The binder covered a mixed surface on a bacterial thioredoxin domain-containing protein, where charged helical residues bordered a largely nonpolar patch of strands.

Target sequence: MRRLPPVTLKMPDGAPFTPDWRRYAVTVVAMLHDSNCHVCRAHCRLYAAAKERLAEWDANLLLVWRGSKVPNGCEGVLDESGAARRAWLDGDAAGVLLVDRNGVVVRHWNASGKGFPSVEEVLAAVKHAVLQCPE

Starting nanobody (VHH): QVQLQESGGGLVQAGGSLRLSCAASGRSIIARRMGWYRQAPGKERELVATIRGTGITNYADSVRGRFTIARDNAKNTVYLQMNSLNPEDTAVYYCNADIYRSGYPEYEDYWGQGTQVTVSS

Predicted structure:
């Protein structure tokens, strides 16, 4: 199983941000393209609309945009330098990771040019991961 | 602004019961964990009970079997049913919730103002 190396991301206001995986049973990390990607803008809204369902399973959502901007109507943090993309996505340009409280990737969806997993696919994986480690 | 408001505290005789409520108010409230803590005079604040969105509960040993925590996710409200109260349960009871802030990648802990519970012998 692959453990994510630490990377410092940036909040929209410029403040540094480093995830604390230990706070949640799992974290859904959506590594999006830049603000010009209309598919990414649609998915930021779909994933954000699922936050209540994720919270029920003690899961957090982290939306990570390439470049220096979060699009209007979306939320998330910035991977301006591409450091998180290089360190976490194992060669993909975009994707979704499911990360457990130890920082270990328990699921990886490649979304480079093929689109992102559905909310239902992500929620099923979250439920599966949480039930395998009941605490 | 997210606010937590407790209610249901008061004075009760030993052996009695009380039901505390705590409602989270604000726009788009998403709570991961909700719970109750208490602080007696001269003591540290201590955990009483927590409940997750899945319904998984955790209780302090001193209240297990006497207190029951429940939540209504649609109302963003958590309840504490306190039975078989004794004078050692006298404390200020604080609501706590771990609530997602829109536009922020983390949950934050929020605390209520507290409600006094006094158990007389």

All structures and binding outcomes here were computed, not measured. Numbering runs sequentially along each chain, without an antibody scheme. Each candidate was built on and compared with the baseline, the best design up to that point.

## Candidate 1

With Asp98→Tyr + Glu106→Asp, predicted binding weakened sharply. Both CDR3 acids had formed salt bridges with the target's Arg23, and Glu106 had also contacted target Phe17 and Tyr24. The variant could not be placed reliably. Removing one acid while shortening the other may have left Arg23 poorly paired.

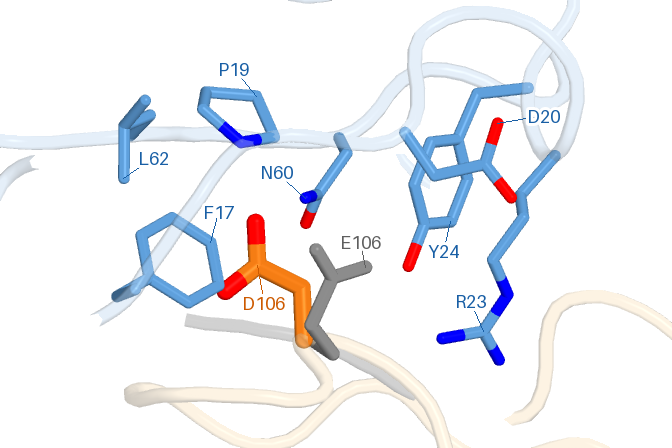
Glu106→Asp overlaid on the earlier pose, with the old side chain gray, the new one orange, and target residues including Phe17, Arg23 and Tyr24 blue. In every panel, a dashed line is a polar contact in that particular model; only those that persist from model to model count as bonds in the text.

## Candidate 2

Where Arg32→His + Glu108→Tyr was made, predicted affinity slipped. In CDR1, Arg32 had hydrogen-bonded to the target's Arg23 backbone, packed against Tyr24 and formed a salt bridge with Asp58. Histidine, shorter and mostly uncharged, only brushed target Ala55. Position 108 grazed Arg23 before and after. New backbone hydrogen bonds elsewhere apparently did not compensate.

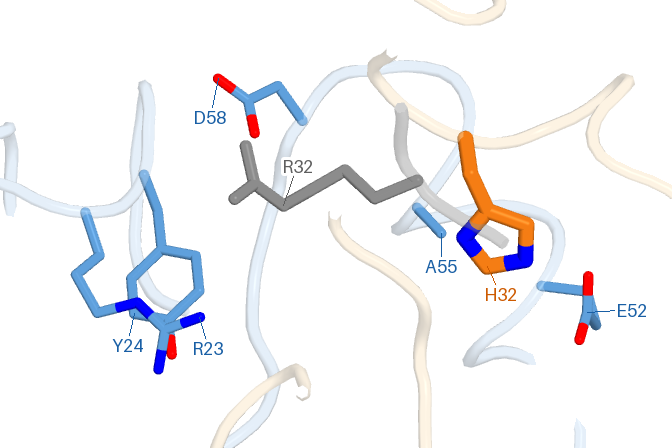
Arg32→His near target Arg23, Tyr24, Ala55 and Asp58.

## Candidate 3

If Glu106→Gln + Tyr107→Val was made, binding was expected to be much poorer. Neutral glutamine kept contact with the target's Phe17 but lost the salt bridge to Arg23 and hydrogen bond to Tyr24. Tyr107 had packed against target Tyr24 and Asn60, with backbone hydrogen bonding to Arg23 and Tyr24; valine retained only the Tyr24 packing.

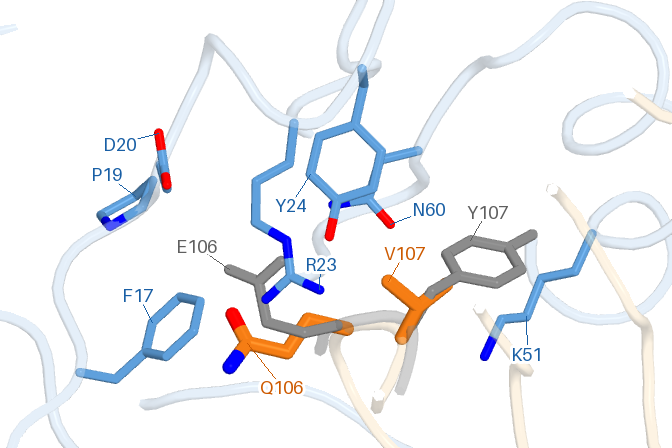
Glu106→Gln + Tyr107→Val near target Phe17, Arg23, Tyr24 and Asn60.

## Candidate 4

Introduced into this binder, Arg32→Val + Gly103→Ala was a major setback for predicted binding. No dependable pose emerged. Valine could not reproduce arginine's salt bridge to the target's Asp58. Gly103 had merely skimmed target Met11 and Glu75, though alanine might also have constrained CDR3.

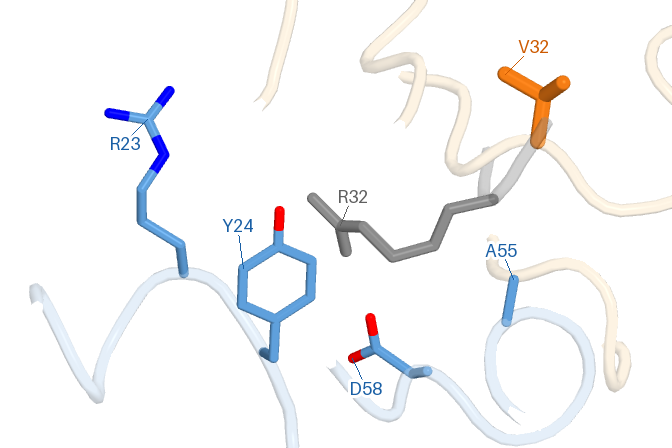
Arg32→Val near target Arg23, Tyr24 and Asp58.

## Candidate 5

With Tyr100→Asn + Ser102→Asp, modelled binding weakened greatly. Tyr100 had packed against the target's Lys51 and hydrogen-bonded to Glu75, whereas asparagine offered just a hydrogen bond to Lys51. Asp102 put negative charge beside Glu75, which serine had only grazed. Lost packing and repulsion were both plausible costs.

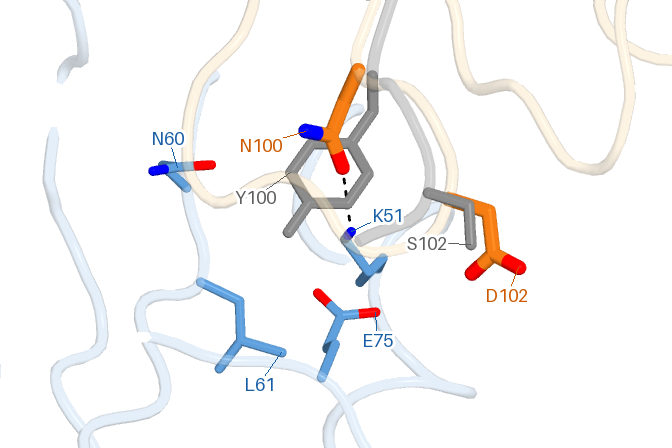
Tyr100→Asn + Ser102→Asp near target Lys51 and Glu75.

## Candidate 6

Where Arg52→Lys + Thr54→Ile was made, predicted affinity climbed. In CDR2, lysine preserved the salt bridge to the target's Asp58 and added packing against it. Isoleucine kept threonine's backbone hydrogen bond to target Glu56 and its packing on Glu56 and Trp57, where a more nonpolar side chain may have fitted better. Both mutations entered the baseline.

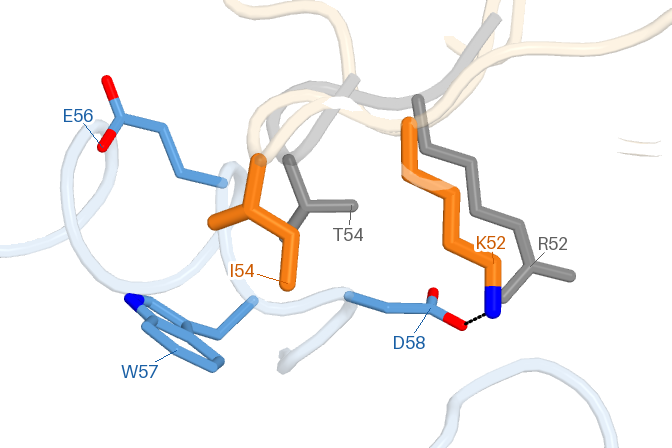
Arg52→Lys + Thr54→Ile near target Glu56, Trp57 and Asp58.

## Candidate 7

If Tyr100→Arg + Glu106→Asp was made, binding was expected to be better. Arg100 still packed against the target's Lys51, despite their like charges. It replaced tyrosine's hydrogen bond to Glu75 with a salt bridge and added hydrogen bonds to Asn60 and the Leu61 backbone. Asp106 retained only Phe17 packing, giving up Arg23 and Tyr24, while the binder's Asp98 regained its bridge to Arg23. The new contacts suggested arginine drove the gain, although neither mutation was tested alone. Both were carried forward.

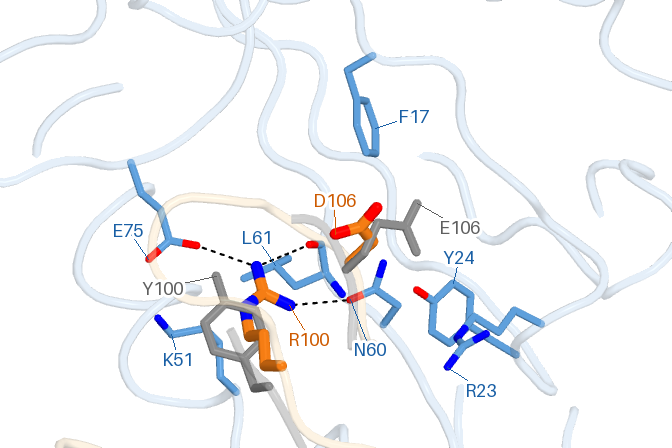
Tyr100→Arg + Glu106→Asp near target Phe17, Lys51, Asn60, Leu61 and Glu75.

## Candidate 8

Introduced into this binder, Ile30→Tyr + Gly53→Lys was a severe setback for computed binding. Tyrosine packed on the target's Lys51 as isoleucine had. Gly53 had scarcely met target Glu56, whereas lysine formed a salt bridge with Glu52. However, the binder's Lys52 lost its bridge to Asp58 and Arg32 its packing there, suggesting that added bulk disturbed existing contacts.

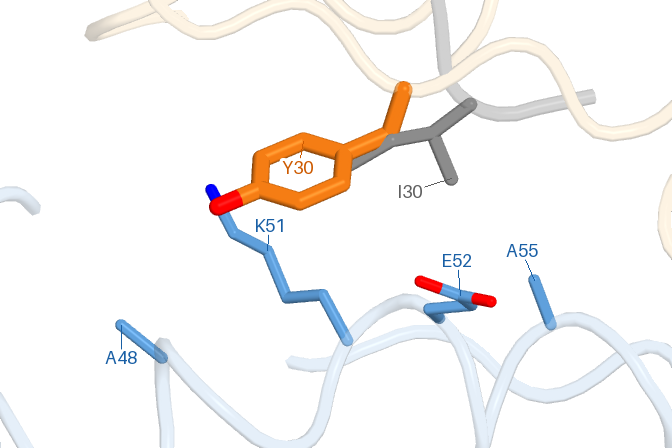
Ile30→Tyr near target Lys51, Glu52 and Ala55.

## Candidate 9

With Gly103→Ser + Tyr107→Arg, predicted binding weakened steeply. The variant's placement was uncertain. Gly103 had only brushed the target's Met11, but Tyr107 had lain against Tyr24 and Asn60. Arginine removed that aromatic ring and may have brought positive charge too near target Arg23.

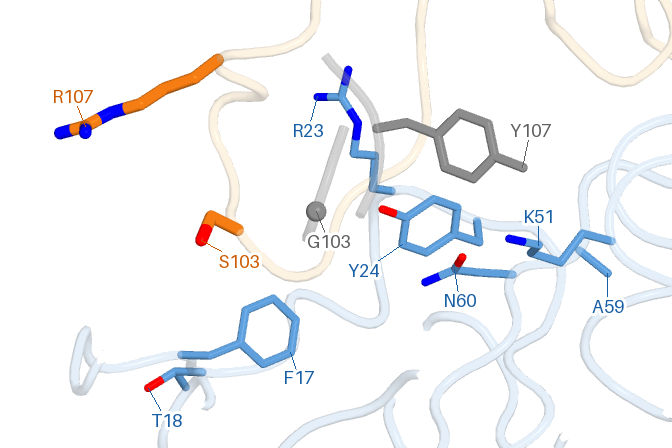
Gly103→Ser + Tyr107→Arg overlaid on the earlier pose near target Arg23, Tyr24 and Asn60.

## Candidate 10

Where Ile54→Ser + Pro105→Ala was made, modelled affinity fell. Serine still touched the target's Glu56 but lost the backbone hydrogen bond and Trp57 packing. Pro105 had nestled among target Met11, Phe17, Leu62 and Val77; alanine kept only Phe17 and the backbone hydrogen bond to Asn60. Both smaller residues probably buried less nonpolar surface.

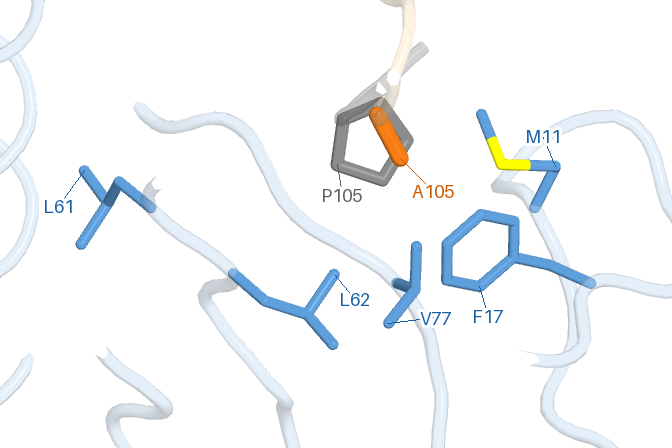
Pro105→Ala near target Met11, Phe17, Leu62 and Val77.

## Candidate 11

If Ile30→Phe + Tyr107→Leu was made, binding was expected to be far poorer. No trustworthy arrangement was found. Phenylalanine might have crowded the target's Lys51, where Ile30 had packed, and leucine lacked the flat ring that had rested against Tyr24 and Asn60.

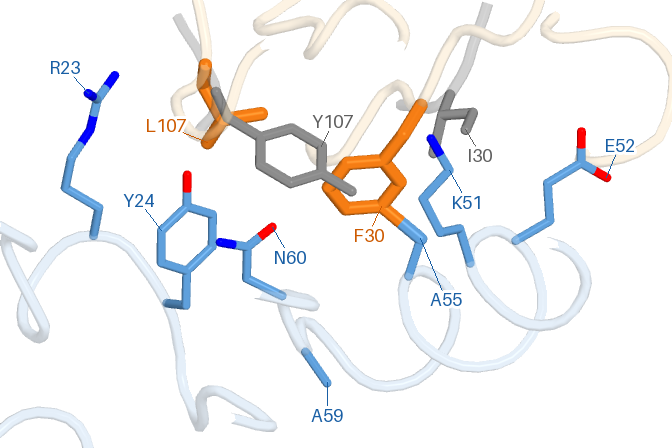
Ile30→Phe + Tyr107→Leu near target Tyr24, Lys51 and Asn60.

## Candidate 12

Introduced into this binder, Arg32→Leu + Tyr107→Lys was a large setback for predicted binding. New contacts could not be assigned with confidence. Both original residues had engaged the target's Arg23 and Tyr24, so that region was probably undermined twice, and leucine had no charge to offer target Asp58.

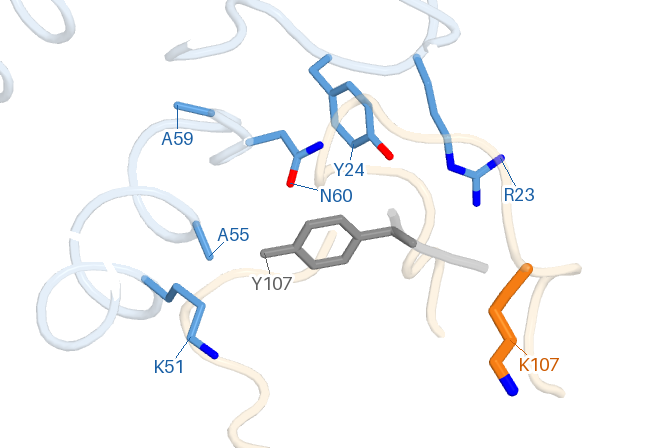
Tyr107→Lys overlaid on the earlier pose near target Arg23, Tyr24 and Asn60.

## Candidate 13

With Tyr104→Gly + Tyr107→Ile, computed binding weakened drastically. The pose was again unreliable. CDR3 lost the rings that had packed on the target's Met11 and on Tyr24 and Asn60, respectively, and glycine may also have loosened the loop.

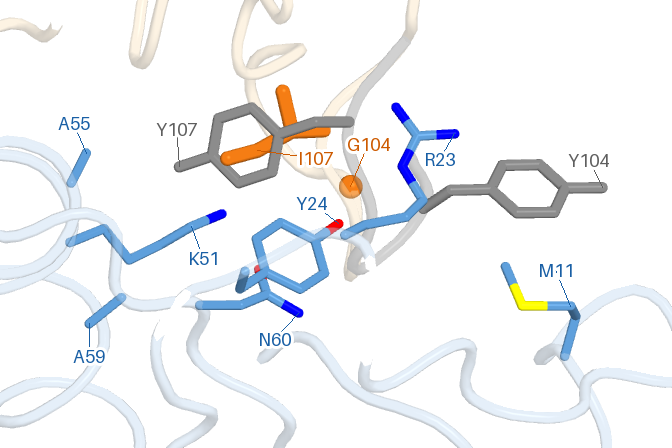
Tyr104→Gly + Tyr107→Ile near target Met11, Tyr24 and Asn60.

## Candidate 14

Where Ala31→Val + Asp109→Leu was made, predicted affinity was essentially preserved. Valine grazed the target's Ala55 as alanine had, and leucine lost aspartate's faint contact with Arg23. The salt bridge to Arg23 passed from the binder's Asp98 to Asp106, suggesting that either acid could serve. The baseline stayed unchanged.

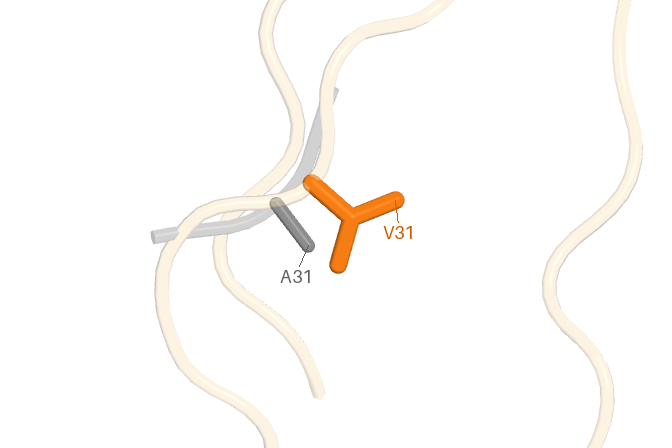
Ala31→Val, with no target residue near enough to be drawn.

## Candidate 15

If Arg101→Phe + Asp106→Glu was made, binding was expected to be much worse. Arg101 had made no lasting target contact; phenylalanine lightly touched target Tyr24, Lys51, Asn60 and Leu61. The binder shifted, position 106 left Phe17, and Arg100 stopped packing on Lys51. Because earlier baselines had accommodated Glu106, phenylalanine was the likelier disturbance, though this remained an inference.

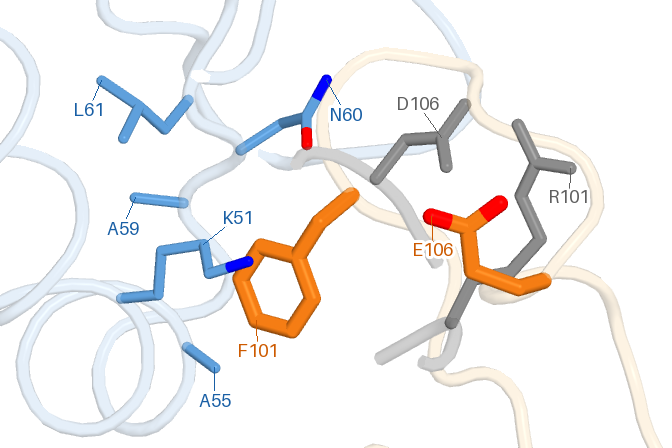
Arg101→Phe + Asp106→Glu near target Lys51, Asn60 and Leu61, with the old binder overlaid on the new pose.

## Candidate 16

Introduced into this binder, Ile30→Glu + Tyr107→His was a heavy setback for modelled binding. No convincing pose resulted. Glutamate replaced nonpolar packing on the target's Lys51 with a charge near Glu52, while histidine's smaller, more polar ring may have covered Tyr24 and Asn60 poorly.

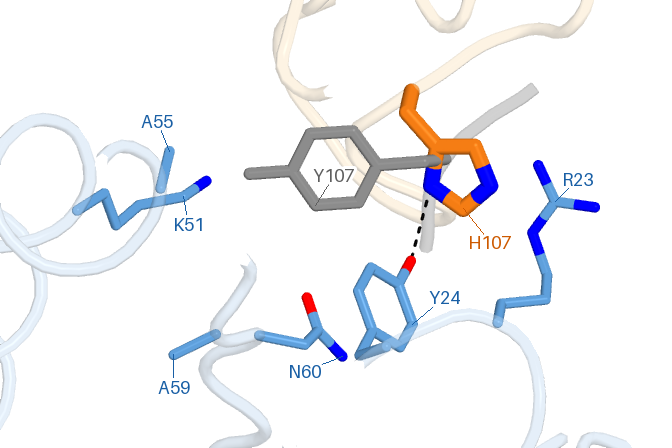
Tyr107→His near target Arg23, Tyr24 and Asn60.

## Candidate 17

With Ile54→Thr + Glu108→Pro, predicted binding weakened sharply. The variant could not be positioned with confidence. Earlier baselines had tolerated threonine against the target's Glu56 and Trp57, and Glu108 had only brushed Arg23, so contacts alone did not explain the drop. Proline may have distorted the backbone beside the binder's Tyr107.

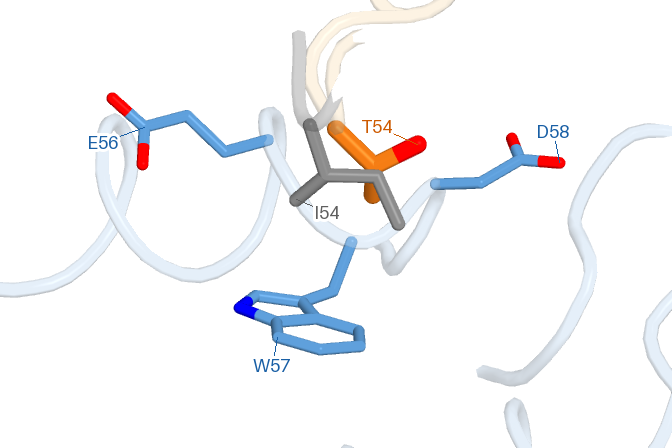
Ile54→Thr overlaid on the earlier pose near target Glu56, Trp57 and Asp58.

## What the predictions favored

Candidate 7 was the best design overall, carrying Arg52→Lys + Thr54→Ile + Tyr100→Arg + Glu106→Asp. It had a confidently modelled interface and better predicted binding than the starting nanobody.

Final sequence: QVQLQESGGGLVQAGGSLRLSCAASGRSIIARRMGWYRQAPGKERELVATIKGIGITNYADSVRGRFTIARDNAKNTVYLQMNSLNPEDTAVYYCNADIRRSGYPDYEDYWGQGTQVTVSS

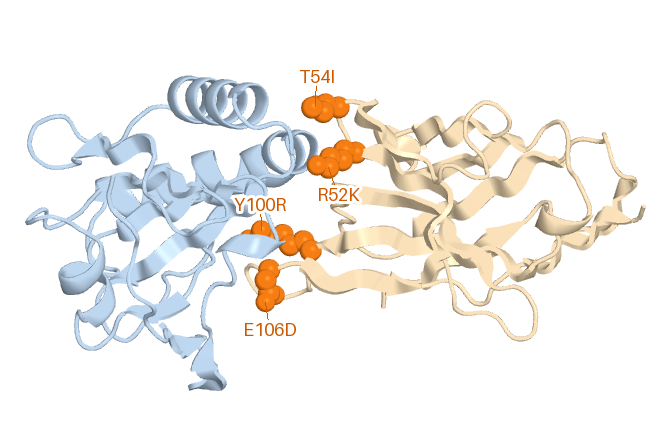
The final complex, with the target pale blue, the binder pale orange, and side chains that differ from the start as orange spheres.

Because mutations came in pairs, preferences at single positions remained inferences. The predictions favored positive side chains facing the target's acids: Arg32 and Lys52 at target Asp58, and the long Arg100 reaching Glu75, Asn60 and the Leu61 backbone. Target Arg23 was best served by an acid at binder position 98 or 106, with both retained.

The predictions also favored close packing: Ile30 on target Lys51, Ile54 on Glu56 and Trp57, Tyr104 on Met11, and Pro105 in the patch formed by Met11, Phe17, Leu62 and Val77. The binder's Tyr107 seemed especially hard to replace against target Tyr24 and Asn60, since every candidate that changed it fared far worse.

The changes to avoid, by these predictions, were removing Arg32 or Tyr107, shrinking the packing residues, placing an acid beside target Glu75, adding bulk at binder positions 30 and 53 or a ring at 101, and replacing Gly103 or introducing proline at 108 in CDR3.